# Swapping side chains on a minibinder for FlbD

A proline sits at the head of a helix, beside an exposed strand, in the bacterial flagellar protein FlbD. An 80-residue minibinder is modelled against this site.

Target: MILVTRLNGTKFYINAELIRTIESTPDTVITLVDDMKLVVKEAPEIIVERVVEYRRKVRAPFSGIDSLD

Starting binder: SEEAEAARALRRARRIIRMFIRMAADPRARRAGRRHRARVLFLFNGGWFLFTAEFDPKKARATIHLRPISRREAERIMNQ

Backbone model:
Amino acid sequence: MILVTRLNGTKFYINAELIRTIESTPDTVITLVDDMKLVVKEAPEIIVERVVEYRRKVRAPFSGIDSLD
Amino acid sequence: SEEAEAARALRRARRIIRMFIRMAADPRARRAGRRHRARVLFLFNGGWFLFTAEFDPKKARATIHLRPISRREAERIMNQ
């Protein structure tokens, strides 16, 4: 889950694994795998940073315990 | 280290995003009519991820895609 902000200032969480694309037009538009579109206040690079941080946290603790590769 | 390499990959991705957003806002870049595409590979403990950024000058649009990929796909990209 990553935290994002609607244009009206309301914050909500989205499942980072469900993000298909992030676009700048100039608003930041997140398209989910089911084609749902969300317009958010964060700049695209901030969204990418939060997705990367999520992926590292989820993989690192779980993979470190379960992965012996 | 993989932490250091992931940090470098993130910095490179941020630079690409900022560049494409600047190009989308620049009428001269839109007038040039060229699409631009950039790829960055991330290796996080347990998997590979592909960052792709595209700039479409006709739509003044920067599009970012970050998805998991297999080790074989990552190796193929590195060997291109």

All structures, and all verdicts on whether binding rises, falls or holds, are computed rather than measured. Each mutant is made from and compared with the working design, the best so far. Swaps are always in the binder.

## The paired strands

Binder T63 rests against target T21 and E23. Does T to N at position 63 favour or disfavour complex formation?

Prediction: Strongly disfavoured. No reliable pose emerges. Threonine's branched side chain probably supports the strand better than asparagine does.

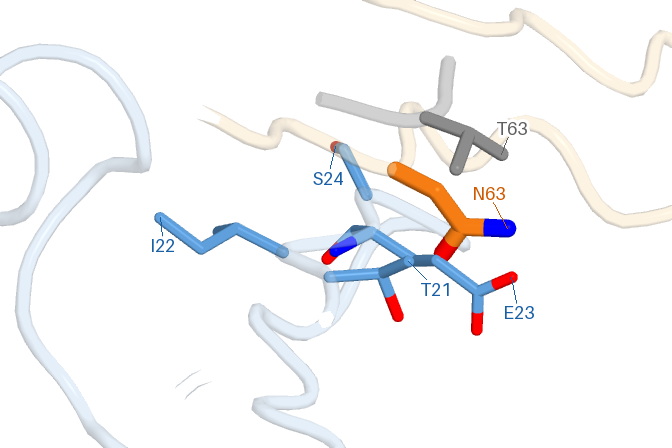
T to N at position 63 on the earlier pose, with the old side chain gray, the new one orange and target T21 to S24 blue. The close-ups each come from a single predicted structure, whose polar contacts are dashed; the text counts only contacts that most of the models share.

Binder A62 and I64 form backbone hydrogen bonds with target S24 and I22 respectively, and I64 also leans on I22. Would A to Y at position 62 with I to F at position 64 hurt binding?

Prediction: Yes, it should hurt. The binder cannot be placed confidently. Either ring may crowd the paired strands.

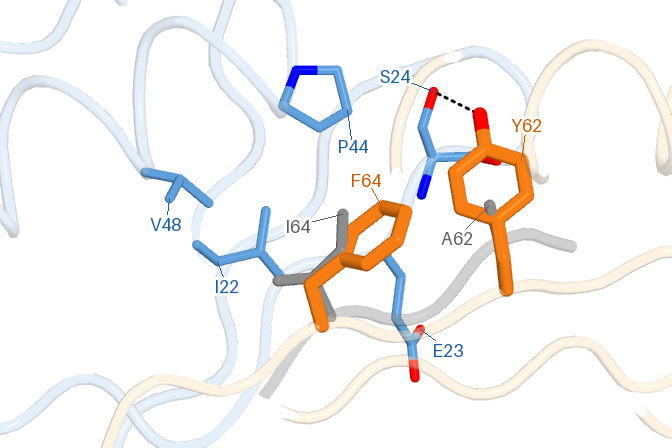
A to Y at position 62 and I to F at position 64, with target I22, S24 and V48.

Binder A62 pairs with target S24 through its backbone. Is A to V at position 62 a gain, a loss or a wash?

Prediction: A large gain, and this mutant becomes the working design. The backbone bond persists, and binder I64 now also reaches target V48. Valine's preference for strands plausibly steadies the pairing.

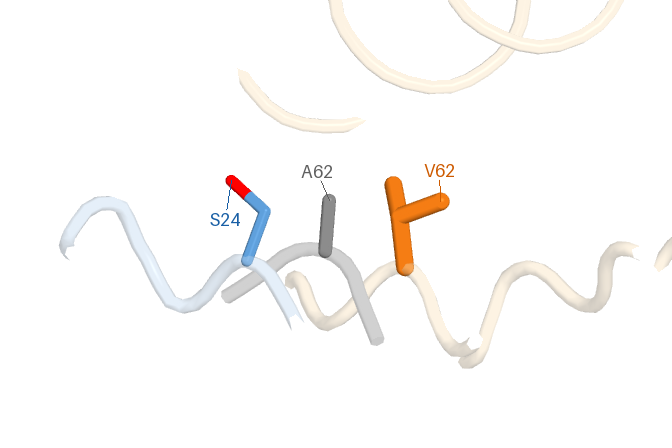
A to V at position 62, with target S24.

## The target helix and its flanks

Binder I17 touches target P44, E45 and V48, while binder I64 meets target I22 and V48. Before ordering I to Y at both positions 17 and 64, should you expect harm?

Prediction: Yes, binding suffers badly. The pose becomes uncertain, perhaps because bulky, polar-tipped rings fit poorly around target V48.

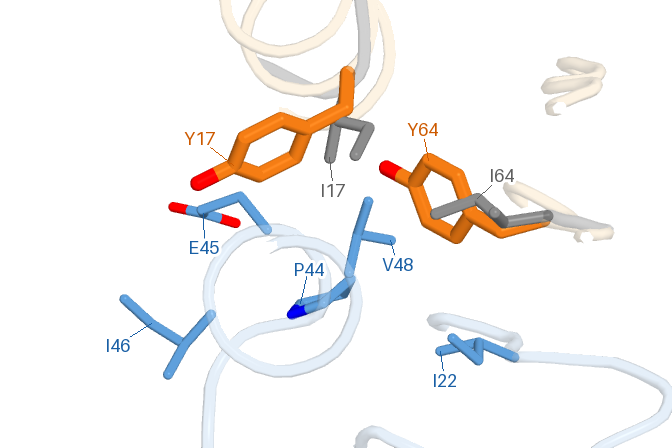
I to Y at positions 17 and 64 on the earlier pose, with target I22, P44 and V48.

What would you anticipate from I to L at position 17, which contacts target P44, E45 and V48?

Prediction: A decline. Leucine keeps target E45 and V48 but loses P44, suggesting that shape matters here as well as hydrophobicity.

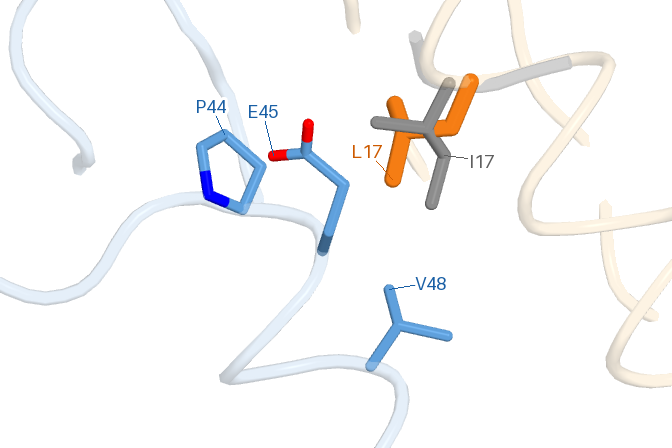
I to L at position 17, with target P44, E45 and V48.

Binder loop residue N45 lies against target R59, while helical R71 has no lasting target contact. Does N to D at position 45 with R to D at position 71 make the binder stick better?

Prediction: No, binding stays roughly where it is. Binder D45 only grazes R59 and D71 remains unengaged, so neither new charge appears to find a useful partner.

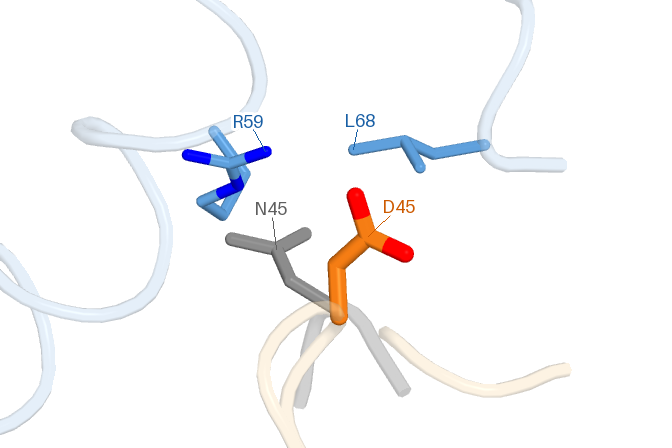
N to D at position 45, with the old binder overlaid on the new pose near target R59 and L68.

On the binder's first helix, R18 brushes target E45. Is complex formation favoured by R to K at position 18?

Prediction: It is essentially unaffected. Lysine sits more closely against E45, but the unchanged charge probably leaves little to choose between them.

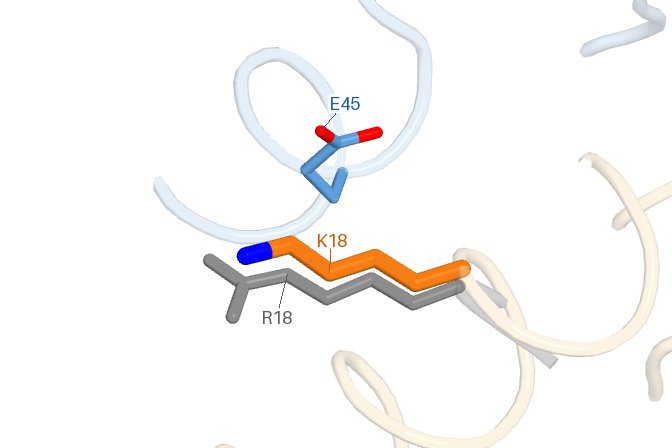
R to K at position 18, with target E45.

Binder I64 bonds to the backbone of target I22 and nestles against I22 and V48. Would I to W at position 64 hurt binding?

Prediction: Yes, severely. No dependable pose results. Phenylalanine and tyrosine here also appear in losing mutants, suggesting a space too tight for aromatic rings.

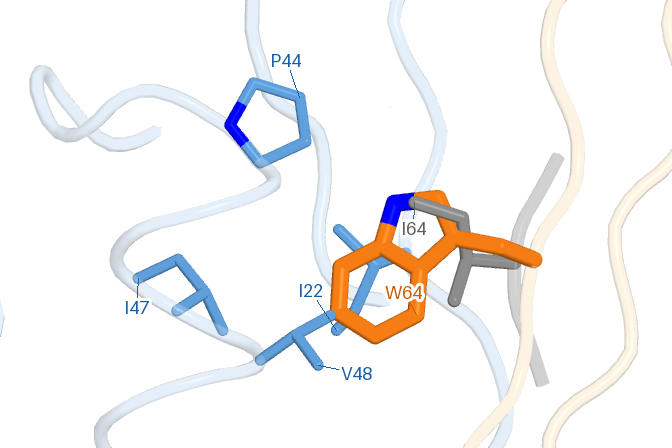
I to W at position 64 on the earlier pose, with target I22, P44, I47 and V48.

On the binder's first helix, R14 currently has no steady partner and I21 touches target P44. R to L at position 14 with I to R at position 21: gain, loss or wash?

Prediction: A gain, and both swaps carry forward. Binder L14 meets target E45 and E49, while R21 keeps P44 and adds a salt bridge to E45. Binder F51 loses target V48. The charge pairing may drive the gain, but neither swap is tested alone.

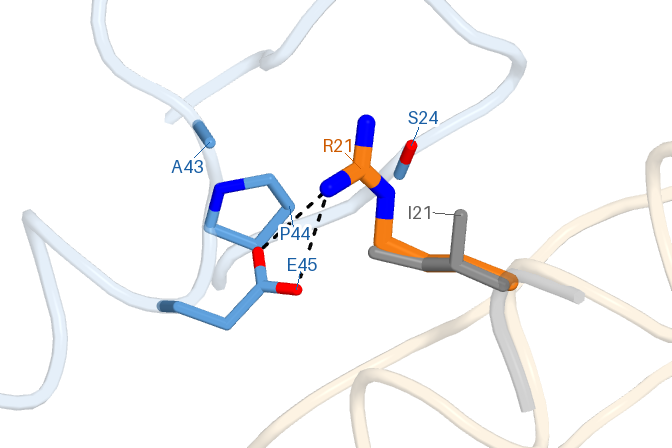
I to R at position 21, with target P44 and E45.

## The binder's sheet against the helix

Binder F44 covers target V52, R55 and R56, and binder F49 touches R55. If you order F to L at both positions 44 and 49, does binding suffer?

Prediction: No, it improves, and both swaps join the working design. The leucines keep the same partners. Binder N45, F51 and L66 gain packing against target R56, V48 and V51 respectively, though L14 loses target E49 and N45 loses its hydrogen bond to the R56 backbone. Smaller side chains may let the sheet settle closer.

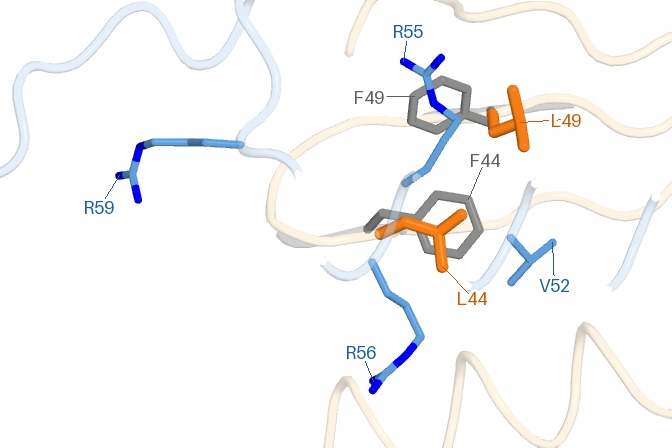
F to L at positions 44 and 49, with target V52, R55 and R56.

Binder R21 touches target P44 and pairs with E45, while binder N45 touches target R56 and V58, hydrogen bonding to the latter's backbone. What do you expect from R to I at position 21 with N to D at position 45?

Prediction: A steep decline. Binder I21 retains only P44, and D45 meets target R56 and R59 without the backbone bond. Since an earlier mutant tolerates D45, the lost salt bridge seems the likelier cause, though both may matter.

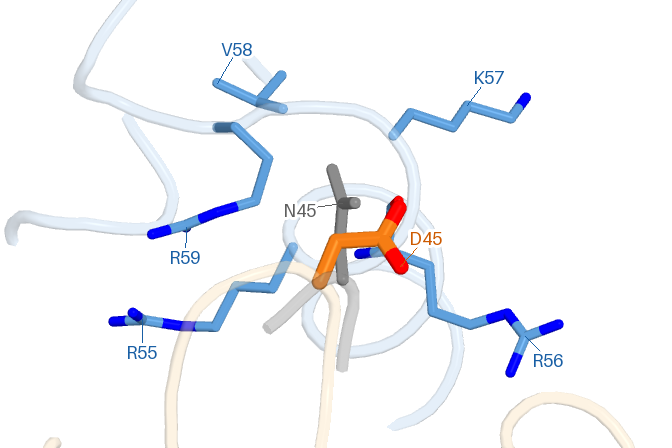
N to D at position 45, with target R56, V58 and R59.

Binder F42 presses on target V52, and binder A60 skims target S24 and T25. Does F to Y at position 42 with A to S at position 60 improve binding?

Prediction: No, binding is much worse. Both positions keep their contacts, which leaves the drop unexplained. Burying a hydroxyl beside V52 is one possible cost.

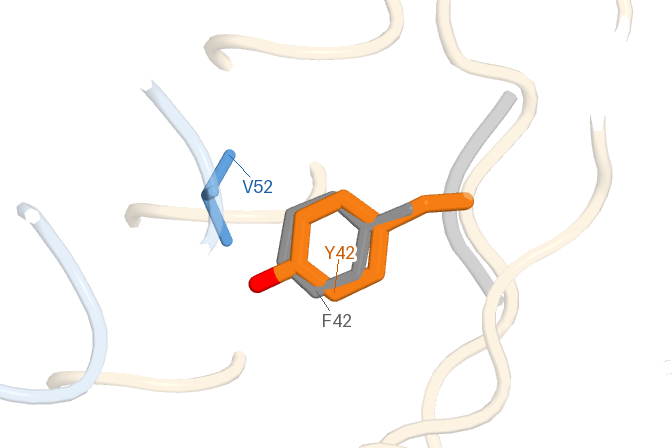
F to Y at position 42, with target V52.

## Around the rim

In the binder's sheet, G47 grazes target A60 and H65 rests on target T21. Is the complex favoured or disfavoured by G to D at position 47 with H to T at position 65?

Prediction: Neither. Binder D47 forms a salt bridge with target R59, T65 only brushes target R20 and T21, and binder L66 gains target V48. Gains and losses may cancel.

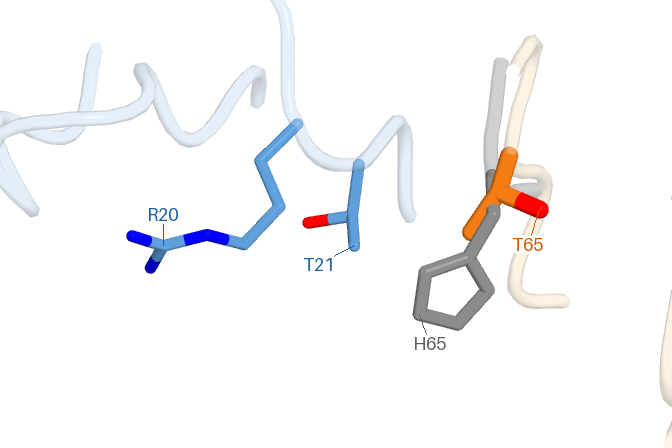
H to T at position 65, with target R20 and T21.

Binder L14 leans on target E45. Would L to H at position 14 weaken binding?

Prediction: No, likely no real effect. Histidine touches target E45 and E49 and hydrogen bonds to the E45 backbone. Other contacts come and go, with binder L10 losing target V52, which may offset the new bond.

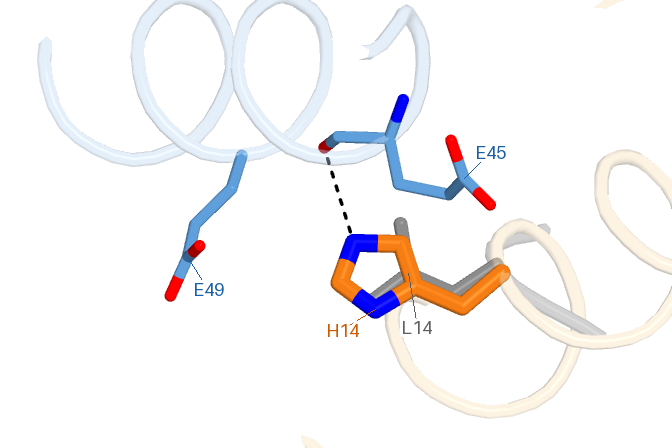
L to H at position 14, with target E45 and E49.

Binder R21 engages target P44 and E45, and binder L49 touches target R55. Is R to W at position 21 with L to F at position 49 a gain, loss or wash?

Prediction: A large loss. Tryptophan shifts to target S24 and P26, while phenylalanine meets target R55 and P61. Contacts gained elsewhere apparently cannot replace the E45 salt bridge, although the larger residue at 49 may share the blame.

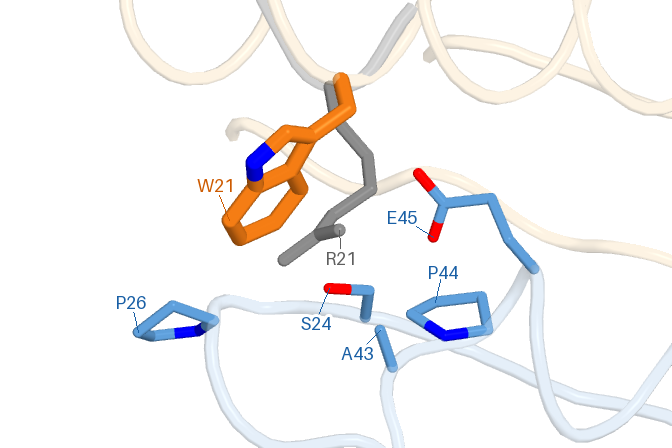
R to W at position 21, with target S24, P26, P44 and E45.

Binder E3, in the first helix, and K59, in a loop, lightly touch target R56 and T25 respectively. Before ordering E to D at position 3 with K to N at position 59, should you expect harm?

Prediction: No, the pair is essentially neutral. Binder D3 forms a salt bridge with R56, and N59 still skims T25. So peripheral a bridge may be worth little.

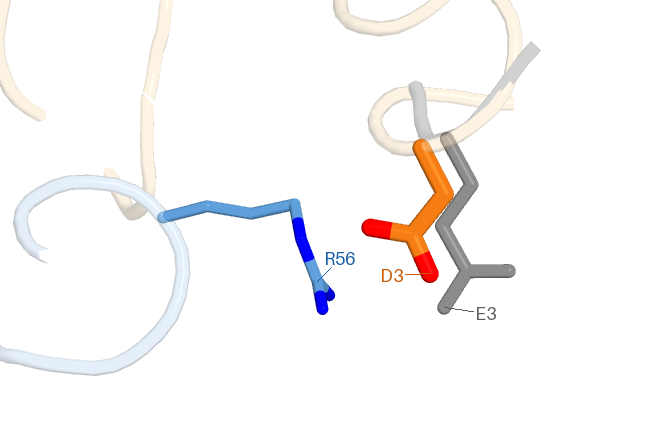
E to D at position 3, with target R56.

## The whole interface

The best design carries L14, R21, L44, L49 and V62, and is predicted to bind far better than the start.

Final binder: SEEAEAARALRRALRIIRMFRRMAADPRARRAGRRHRARVLFLLNGGWLLFTAEFDPKKARVTIHLRPISRREAERIMNQ

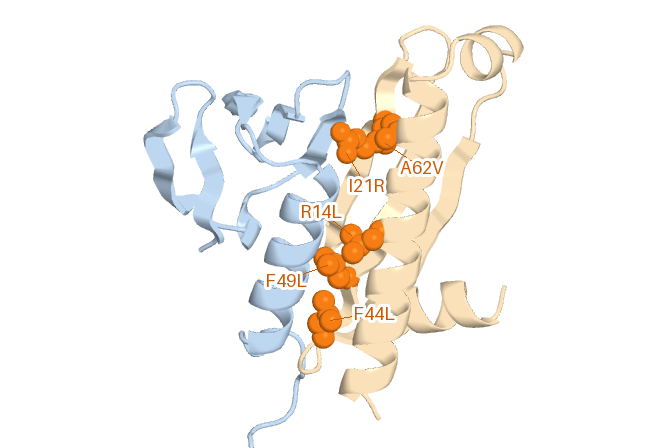
The final complex, with the target pale blue, the binder pale orange and side chains that differ from the start as orange spheres.

The predictions favour a binder strand of β-branched residues, V62, T63 and I64, paired with target I22 to S24. Along the target helix, they favour isoleucine at binder position 17 against V48, arginine at 21 paired with E45, and phenylalanine at 42 with leucines at 44 and 49 over V52, R55 and R56. Binder position 14 accepts leucine or histidine, and 18 accepts arginine or lysine.

They argue against aromatic rings at 64, asparagine at 63 and leucine at 17. On the weaker evidence of paired swaps, they also discourage tyrosine at 42 and trading the arginine at 21 for a hydrophobic side chain.